Our target is HPr from Gracilibacillus, a small phosphate carrier protein of the bacterial phosphotransferase system. The site is a mostly helical surface, where exposed leucines, an isoleucine, a valine and a proline lie among polar side chains.

Here is the target: MKEFKSKTITLNKKLSINEVLSIHLYEKIYSGNIYLLHNHELINTKHLPDLVTFSLLVEEETEIKCVVEGPNPEEALEEVASRMQTTVLDQAL

And here is the starting design, a helical minibinder of 67 residues: QNLYEELVEALLESRGDPRVQEGFIALFAEDSRVFEEVEREVDRYYGGPDSEYLRRILAEARRRAAQ

The two are predicted to dock like this:
């Protein structure tokens, strides 16, 4: 049984190709659907062209909503948020 | 390797969409490692009109990276 959950994420940086790919890779192994919502535009992270254009539209401090449909949705939301905000390169303090 | 193939296929799918093309150009211009792997994928497996299109987009990304 699939469940819907959502989480608002405030970006701490602009999304690079590394974050785009990291999010996409997680969607490929997740058994449900992961969507991103910003300014009434909803995209499925499984579709790379849409994810690429989404990354152009959002920047540091942009609020987005991640919507997950599938098993263990709270874990999926936290994983997407992590890949979006705290990549390995993001730790270069 | 499947990831770089996916990037190339997504770029091919975007042939008629300048906004998606701009997204790829901007993203490739910012990360030379991914860009070089995509170039290698195109060189190795793509020819003809597909290759000509792909190389034009990659060349634009290279020009932007040099700015």
């Amino acid at each position: 049984m699939k469940e819907f959950k959502s989480k608002t994420i405030t970006l701490n940086k602009k999304l690079s190709i590394n974050e785009v790919l990291s999010i996409h890779l997680y969607e490929k192994i997740y058994s449900g659907n992961i969507y991103l919502l910003h300014n009434h535009e909803l995209i499925n992270t499984k579709h790379l062209p849409d994810l690429v254009t989404f990354s152009l539209l959002v920047e540091e401090e942009t609020e987005i909503k991640c919507v997950v449909e599938g098993p263990n949705p709270e874990e999926a939301l936290e994983e997407v948020a992590s890949r979006m905000q705290t990549t390995v390169l993001d730790q270069a303090l | 390797q499947n990831l770089y193939e996916e990037l190339v296929e997504a770029l091919l799918e975007s042939r008629g969409d300048p906004r998606v093309q701009e997204g790829f150009i901007a993203l490739f211009a910012e990360d030379s490692r991914v860009f070089e792997e995509v170039e290698r994928e195109v060189d190795r497996y793509y020819g003809g009109p597909d290759s000509e299109y792909l190389r034009r987009i990659l060349a634009e990304a290279r020009r932007r990276a040099a700015q």

Every structure and outcome we discuss is a computer prediction, not a measurement. Each trial alters the best binder so far, which we call the reference.

We begin with L7I/R19I/F24S. In the binder's first helix, L7 rests against target L21. In its second, F24 meets target V52, while R19 grazes target E41, T53, L56 and L57. The predicted effect is strongly negative, and no reliable complex emerges. Trading an aromatic ring for serine could cost nonpolar contact, but we cannot separate the three changes.

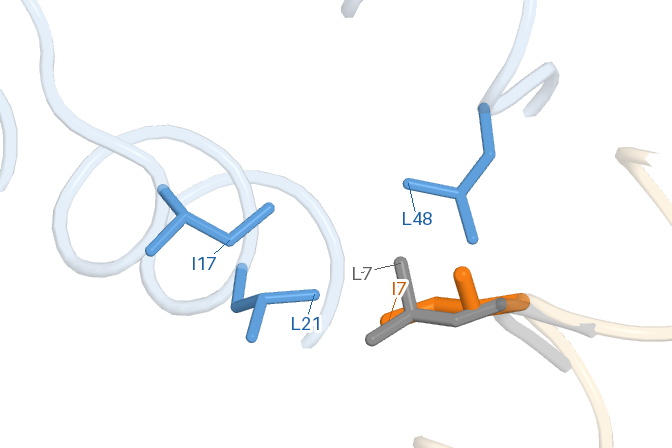
L7I laid onto the reference pose, with the old side chain gray, the new one orange, and target I17, L21 and L48 blue. Dashes in these pictures mark polar contacts in a single prediction; the text follows the consensus of the predictions, so the two can differ.

Next comes E6P/E22I/F24Y. Binder E6 hydrogen-bonds to target H24 and forms a salt bridge with target K28, while E22 and F24 lie against target L56 and V52, respectively. This is predicted to weaken binding greatly, leaving the binder's placement uncertain. Proline is one suspect, since it removes the charge and tends to disrupt a helix.

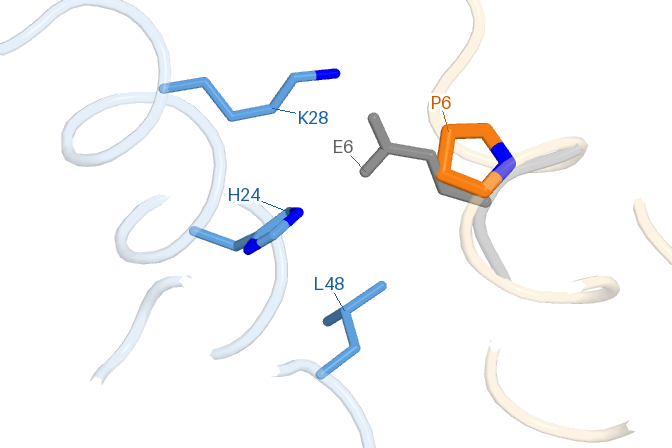
E6P overlaid on the reference pose, beside target H24, K28 and L48.

The third trial is E13M/S14I/R19A. Binder E13 hydrogen-bonds to target H47, S14 brushes target P49, and R19 has the light contacts we just saw. The predicted effect is strongly negative, with no dependable structure to inspect. All three side chains lose their polar groups, and the lost bond to the histidine may be part of the cost.

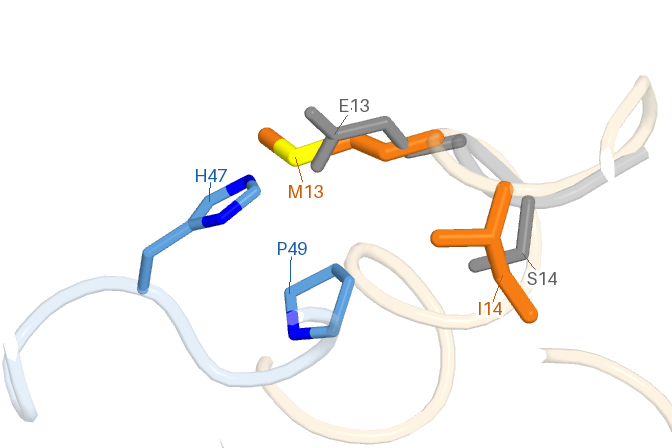
E13M and S14I placed on the reference pose, near target H47 and P49.

Now consider L12I/S51L, in the binder's first and fourth helices. Neither original residue keeps a steady contact with the target. The pair is predicted to strengthen binding, and it becomes the reference. The new residues make no lasting contact either, so the interface does not explain the gain, and we cannot say which change matters.

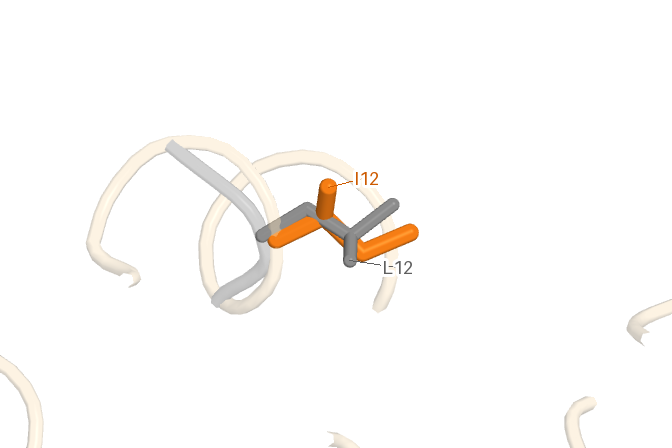
L12I, with no target residue close enough to be drawn.

With I12 and L51 carried forward, we try L3A/F24I. Binder L3 touches target L21, and F24 touches target V52. These changes are predicted to weaken binding sharply, and no clear binding arrangement is found. Both side chains shrink, which may leave nonpolar target surface uncovered.

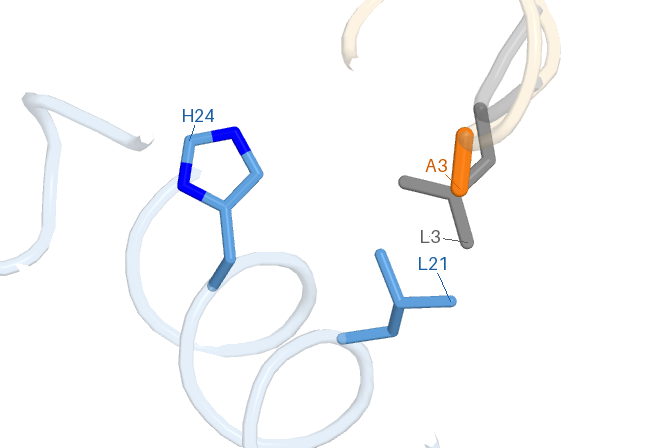
L3A superimposed on the reference pose, with target L21 and H24.

L3N alone puts a polar amide in place of that leucine beside target L21. The predicted effect is negative. The asparagine contacts target L25 instead, and binder L7 and F28 both pick up target I17. Those additions apparently do not compensate, perhaps because an amide is a poor partner for the target's leucines.

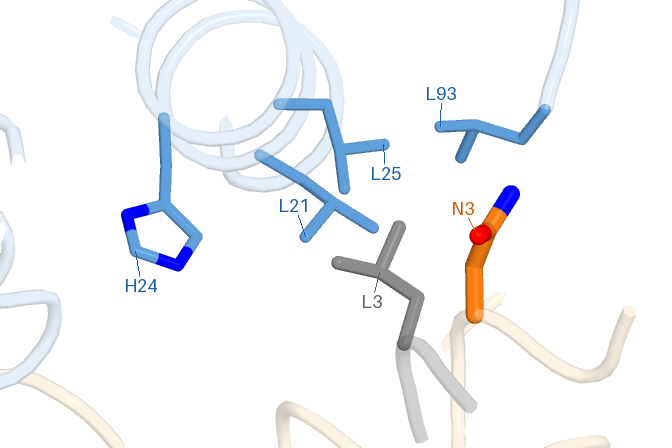
L3N among target L21, H24, L25 and L93.

What about adding a single methyl group? G23A does that in the second helix, where the glycine only skims target V52 and L56. The predicted effect is strongly negative, and the binder has no convincing placement. Without one, we have no contacts to tell us why so small a change costs so much here.

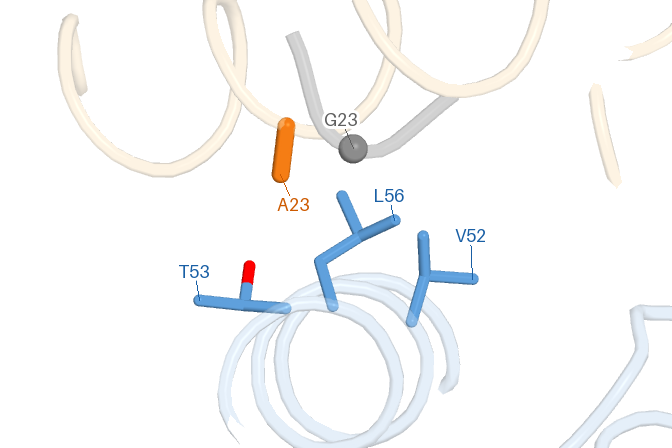
G23A with target V52, T53 and L56.

In A10F/V20L, we alter the two binder residues resting on target P49. A10 also touches target L48, and V20 touches target T53. The pair is predicted to weaken binding greatly, with no trustworthy complex. Both side chains grow, so crowding around the proline is a reasonable guess.

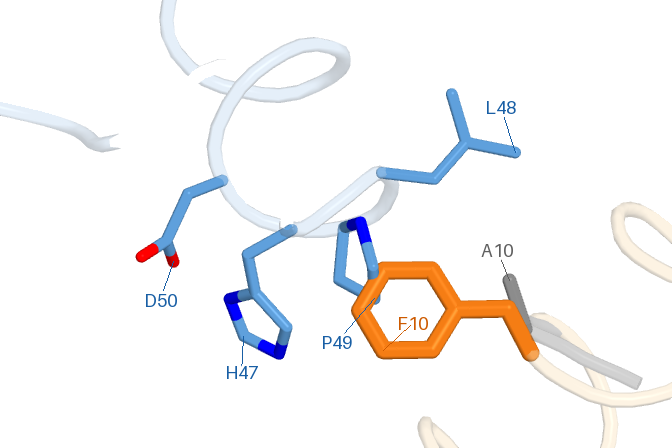
A10F laid onto the reference pose, near target H47, L48, P49 and D50.

R19I now appears by itself. In this reference, the arginine makes only glancing contact with target T53 and L56. The predicted effect is strongly negative, and the docking becomes uncertain. Such faint contacts do not explain the loss, though the arginine's charge or its preference for helices might matter. This change could also have contributed in the first trial.

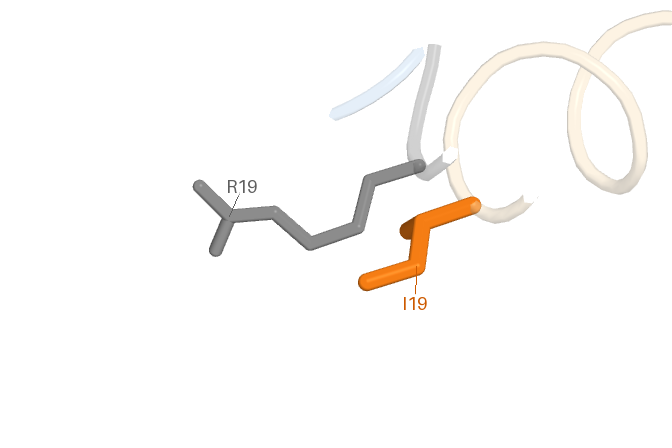
R19I, with no target residue near enough to show.

The tenth trial, E6D, shortens an acidic side chain by one carbon. The glutamate hydrogen-bonds to target H24 and lies along target K28, forming a salt bridge. This is predicted to strengthen binding greatly, and D6 joins the reference. Aspartate keeps both polar interactions and now nestles against the histidine. Elsewhere, binder L7 gains target I17, while L3 loses target L21. The shorter reach may seat the first helix more favorably while preserving the charge pairing.

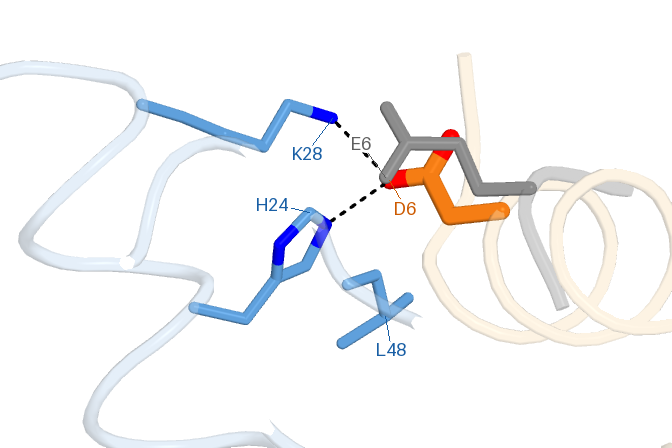
E6D beside target H24, K28 and L48.

From that reference we make S14W/F24I/E30D. Binder S14 lightly touches target P49, F24 sits against target V52, and E30 grazes target K14 and S16. The predicted effect is strongly negative, with no reliable bound structure. Tryptophan may be too bulky, or isoleucine a poor substitute for the ring, but neither is tested alone.

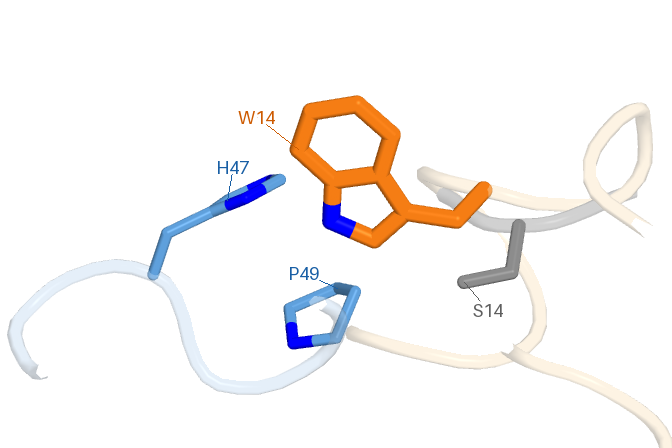
S14W overlaid on the reference pose, with target H47 and P49.

Then we have R19I/L27Q. The arginine skims target T53 and L56, while L27, farther along the second helix, fits against target S16, I17 and V52. Together they are predicted to weaken binding sharply, and the binder's position is unresolved. R19I was already very costly alone in the previous reference, so we learn little about the glutamine.

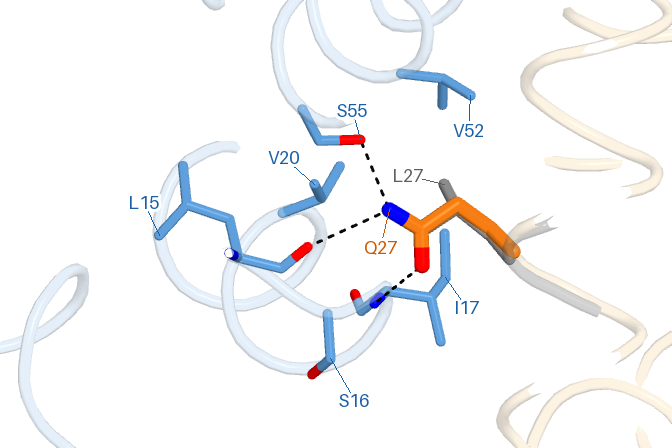
L27Q surrounded by target L15, S16, I17, V20, V52 and S55.

Back in the first helix, L3Y replaces a leucine that now rests on target L25. The predicted effect is strongly negative. Tyrosine reaches both target L21 and L25, but binder D6 loses its hydrogen bond and close contact with target H24. The larger ring may shift the helix, gaining a local contact at the expense of one a turn away.

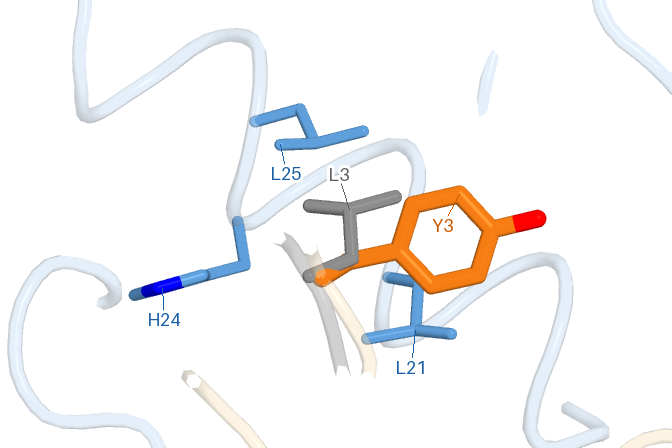
L3Y next to target L21, H24 and L25.

Take L7K/V20T/E22Y next. Binder L7 covers target I17 and L21, V20 meets target P49 and T53, and E22 brushes target L56. The combination is predicted to weaken binding greatly and yields no credible placement. Putting a charged lysine against nonpolar side chains is a plausible cause, though the other changes may contribute.

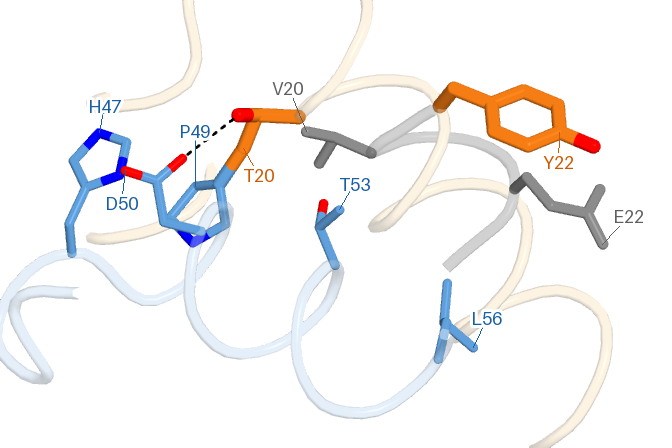
V20T and E22Y with target H47, P49, D50, T53 and L56.

E22A/L27D/D31T spans the second helix and the loop after it. Binder E22 grazes target L56, and L27 contacts target S16, I17 and V52. Binder D31 leans on target I17 and hydrogen-bonds to target N18. The predicted effect is strongly negative, and the complex is too uncertain to read. Burying a carboxylate at position 27 could be expensive, as could disturbing the loop's hydrogen bond.

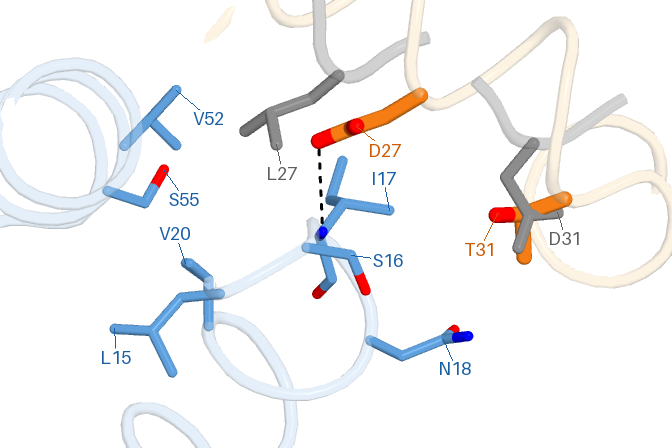
L27D and D31T near target L15, S16, I17, N18, V20, V52 and S55.

We return to G23A, now in the reference carrying D6, where the glycine still only skims target V52 and L56. The predicted effect is essentially neutral, and the reference stays. Alanine makes fuller contact with both residues, while binder V20 loses target T53, so gain and loss may cancel. Recall that this same change was very costly alongside E6: its effect appears to depend on the rest of the binder.

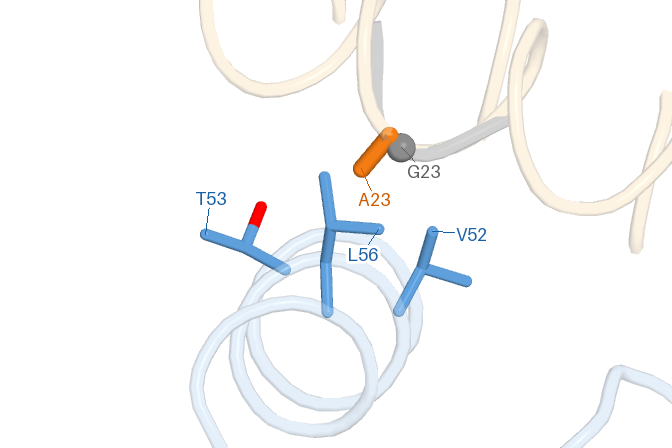
G23A facing target V52, T53 and L56.

In F24Y/V34P, the phenylalanine starts against target V52, and the valine, in the binder's third helix, against target I17 and L21. The pair is predicted to weaken binding greatly. Tyrosine retains its partner, but proline keeps only target I17. Binder E22 gains target L56 and F28 gains target I17, apparently without making up the loss. Proline may distort the helix, although we cannot exclude a cost from tyrosine's hydroxyl.

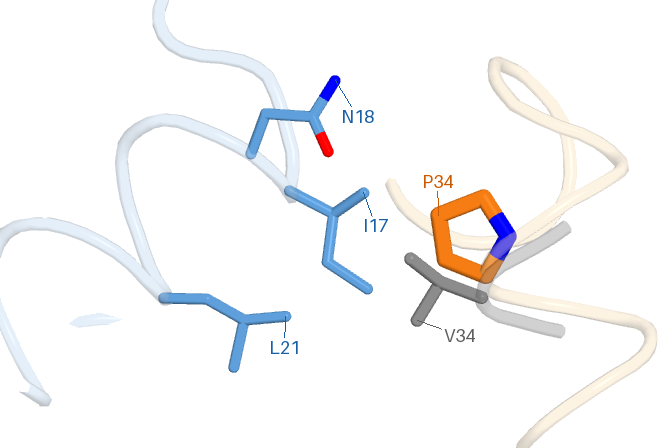
V34P beside target I17, N18 and L21.

Now L27Q is tried alone, replacing the leucine that lies against target S16, I17 and V52. The predicted effect is strongly negative. Glutamine stays against target S16 and I17, and hydrogen-bonds to target S55 and the backbone of target L15 and I17. However, it gives up target V52. Binder D6 also sits less snugly on target H24, while L7 gains target L48. Here the new bonds may not repay the lost nonpolar contact and the cost of taking an amide out of water.

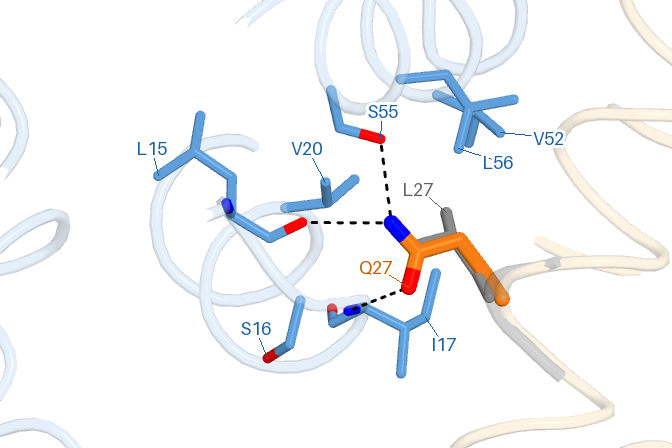
L27Q amid target L15, S16, I17, V20, V52, S55 and L56.

V20T/G23A/L27Q alters one face of the second helix. Binder V20 rests on target P49 and T53, G23 skims target V52 and L56, and L27 meets target S16, I17 and V52. The predicted effect is positive, and all three changes enter the reference. Threonine keeps target P49 and hydrogen-bonds to target T53, alanine presses against target V52 and L56, and glutamine makes the same contacts it made alone. Perhaps alanine covers the valine that glutamine abandons, while threonine secures the contact with target T53 that was lost with G23A alone. V20T is never isolated, so the credit belongs to the combination.

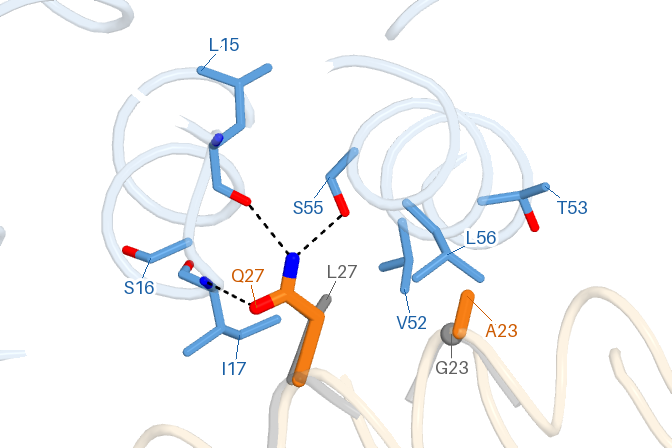
L27Q and G23A with target L15, S16, I17, V52, T53, S55 and L56.

That gives us the best design overall, E6D/L12I/V20T/G23A/L27Q/S51L. It has a confidently modelled interface and is predicted to bind far better than the start.

Its sequence is: QNLYEDLVEALIESRGDPRTQEAFIAQFAEDSRVFEEVEREVDRYYGGPDLEYLRRILAEARRRAAQ

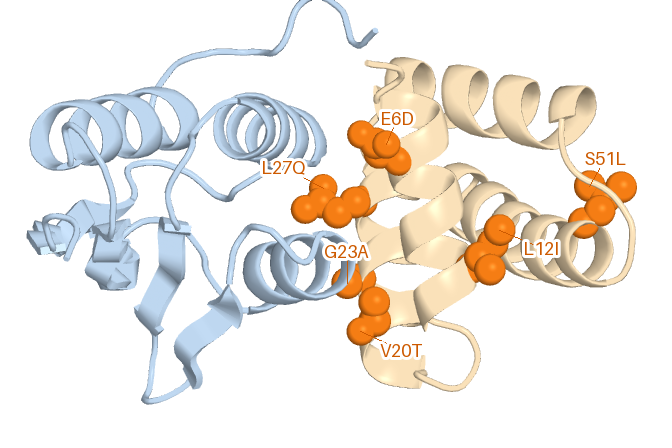
The whole final complex, with the target pale blue, the binder pale orange, and side chains that differ from the start as orange spheres.

So what does this target want? The predictions favor nonpolar binder side chains of fitting size: L3, L7 and V34 over the patch formed by target I17, L21 and L25, a small A10 against target L48 and P49, and F24 on target V52. Around these they favor polar partners, most clearly a short acid at binder position 6 for target H24 and K28. Binder E13 and D31 supply hydrogen bonds to target H47 and N18, though neither is tested alone. Along the second helix, they favor T20, A23 and Q27 as a set, offering the target a hydroxyl for T53, a methyl for V52 and L56, and an amide for S55 and the backbone of L15 and I17.

The predictions argue against asparagine or tyrosine at binder position 3, isoleucine in place of R19, and glutamine at 27 without its companions. More tentatively, since these changes came in groups, they disfavor helix prolines, charges against the nonpolar patches, and extra bulk around target P49.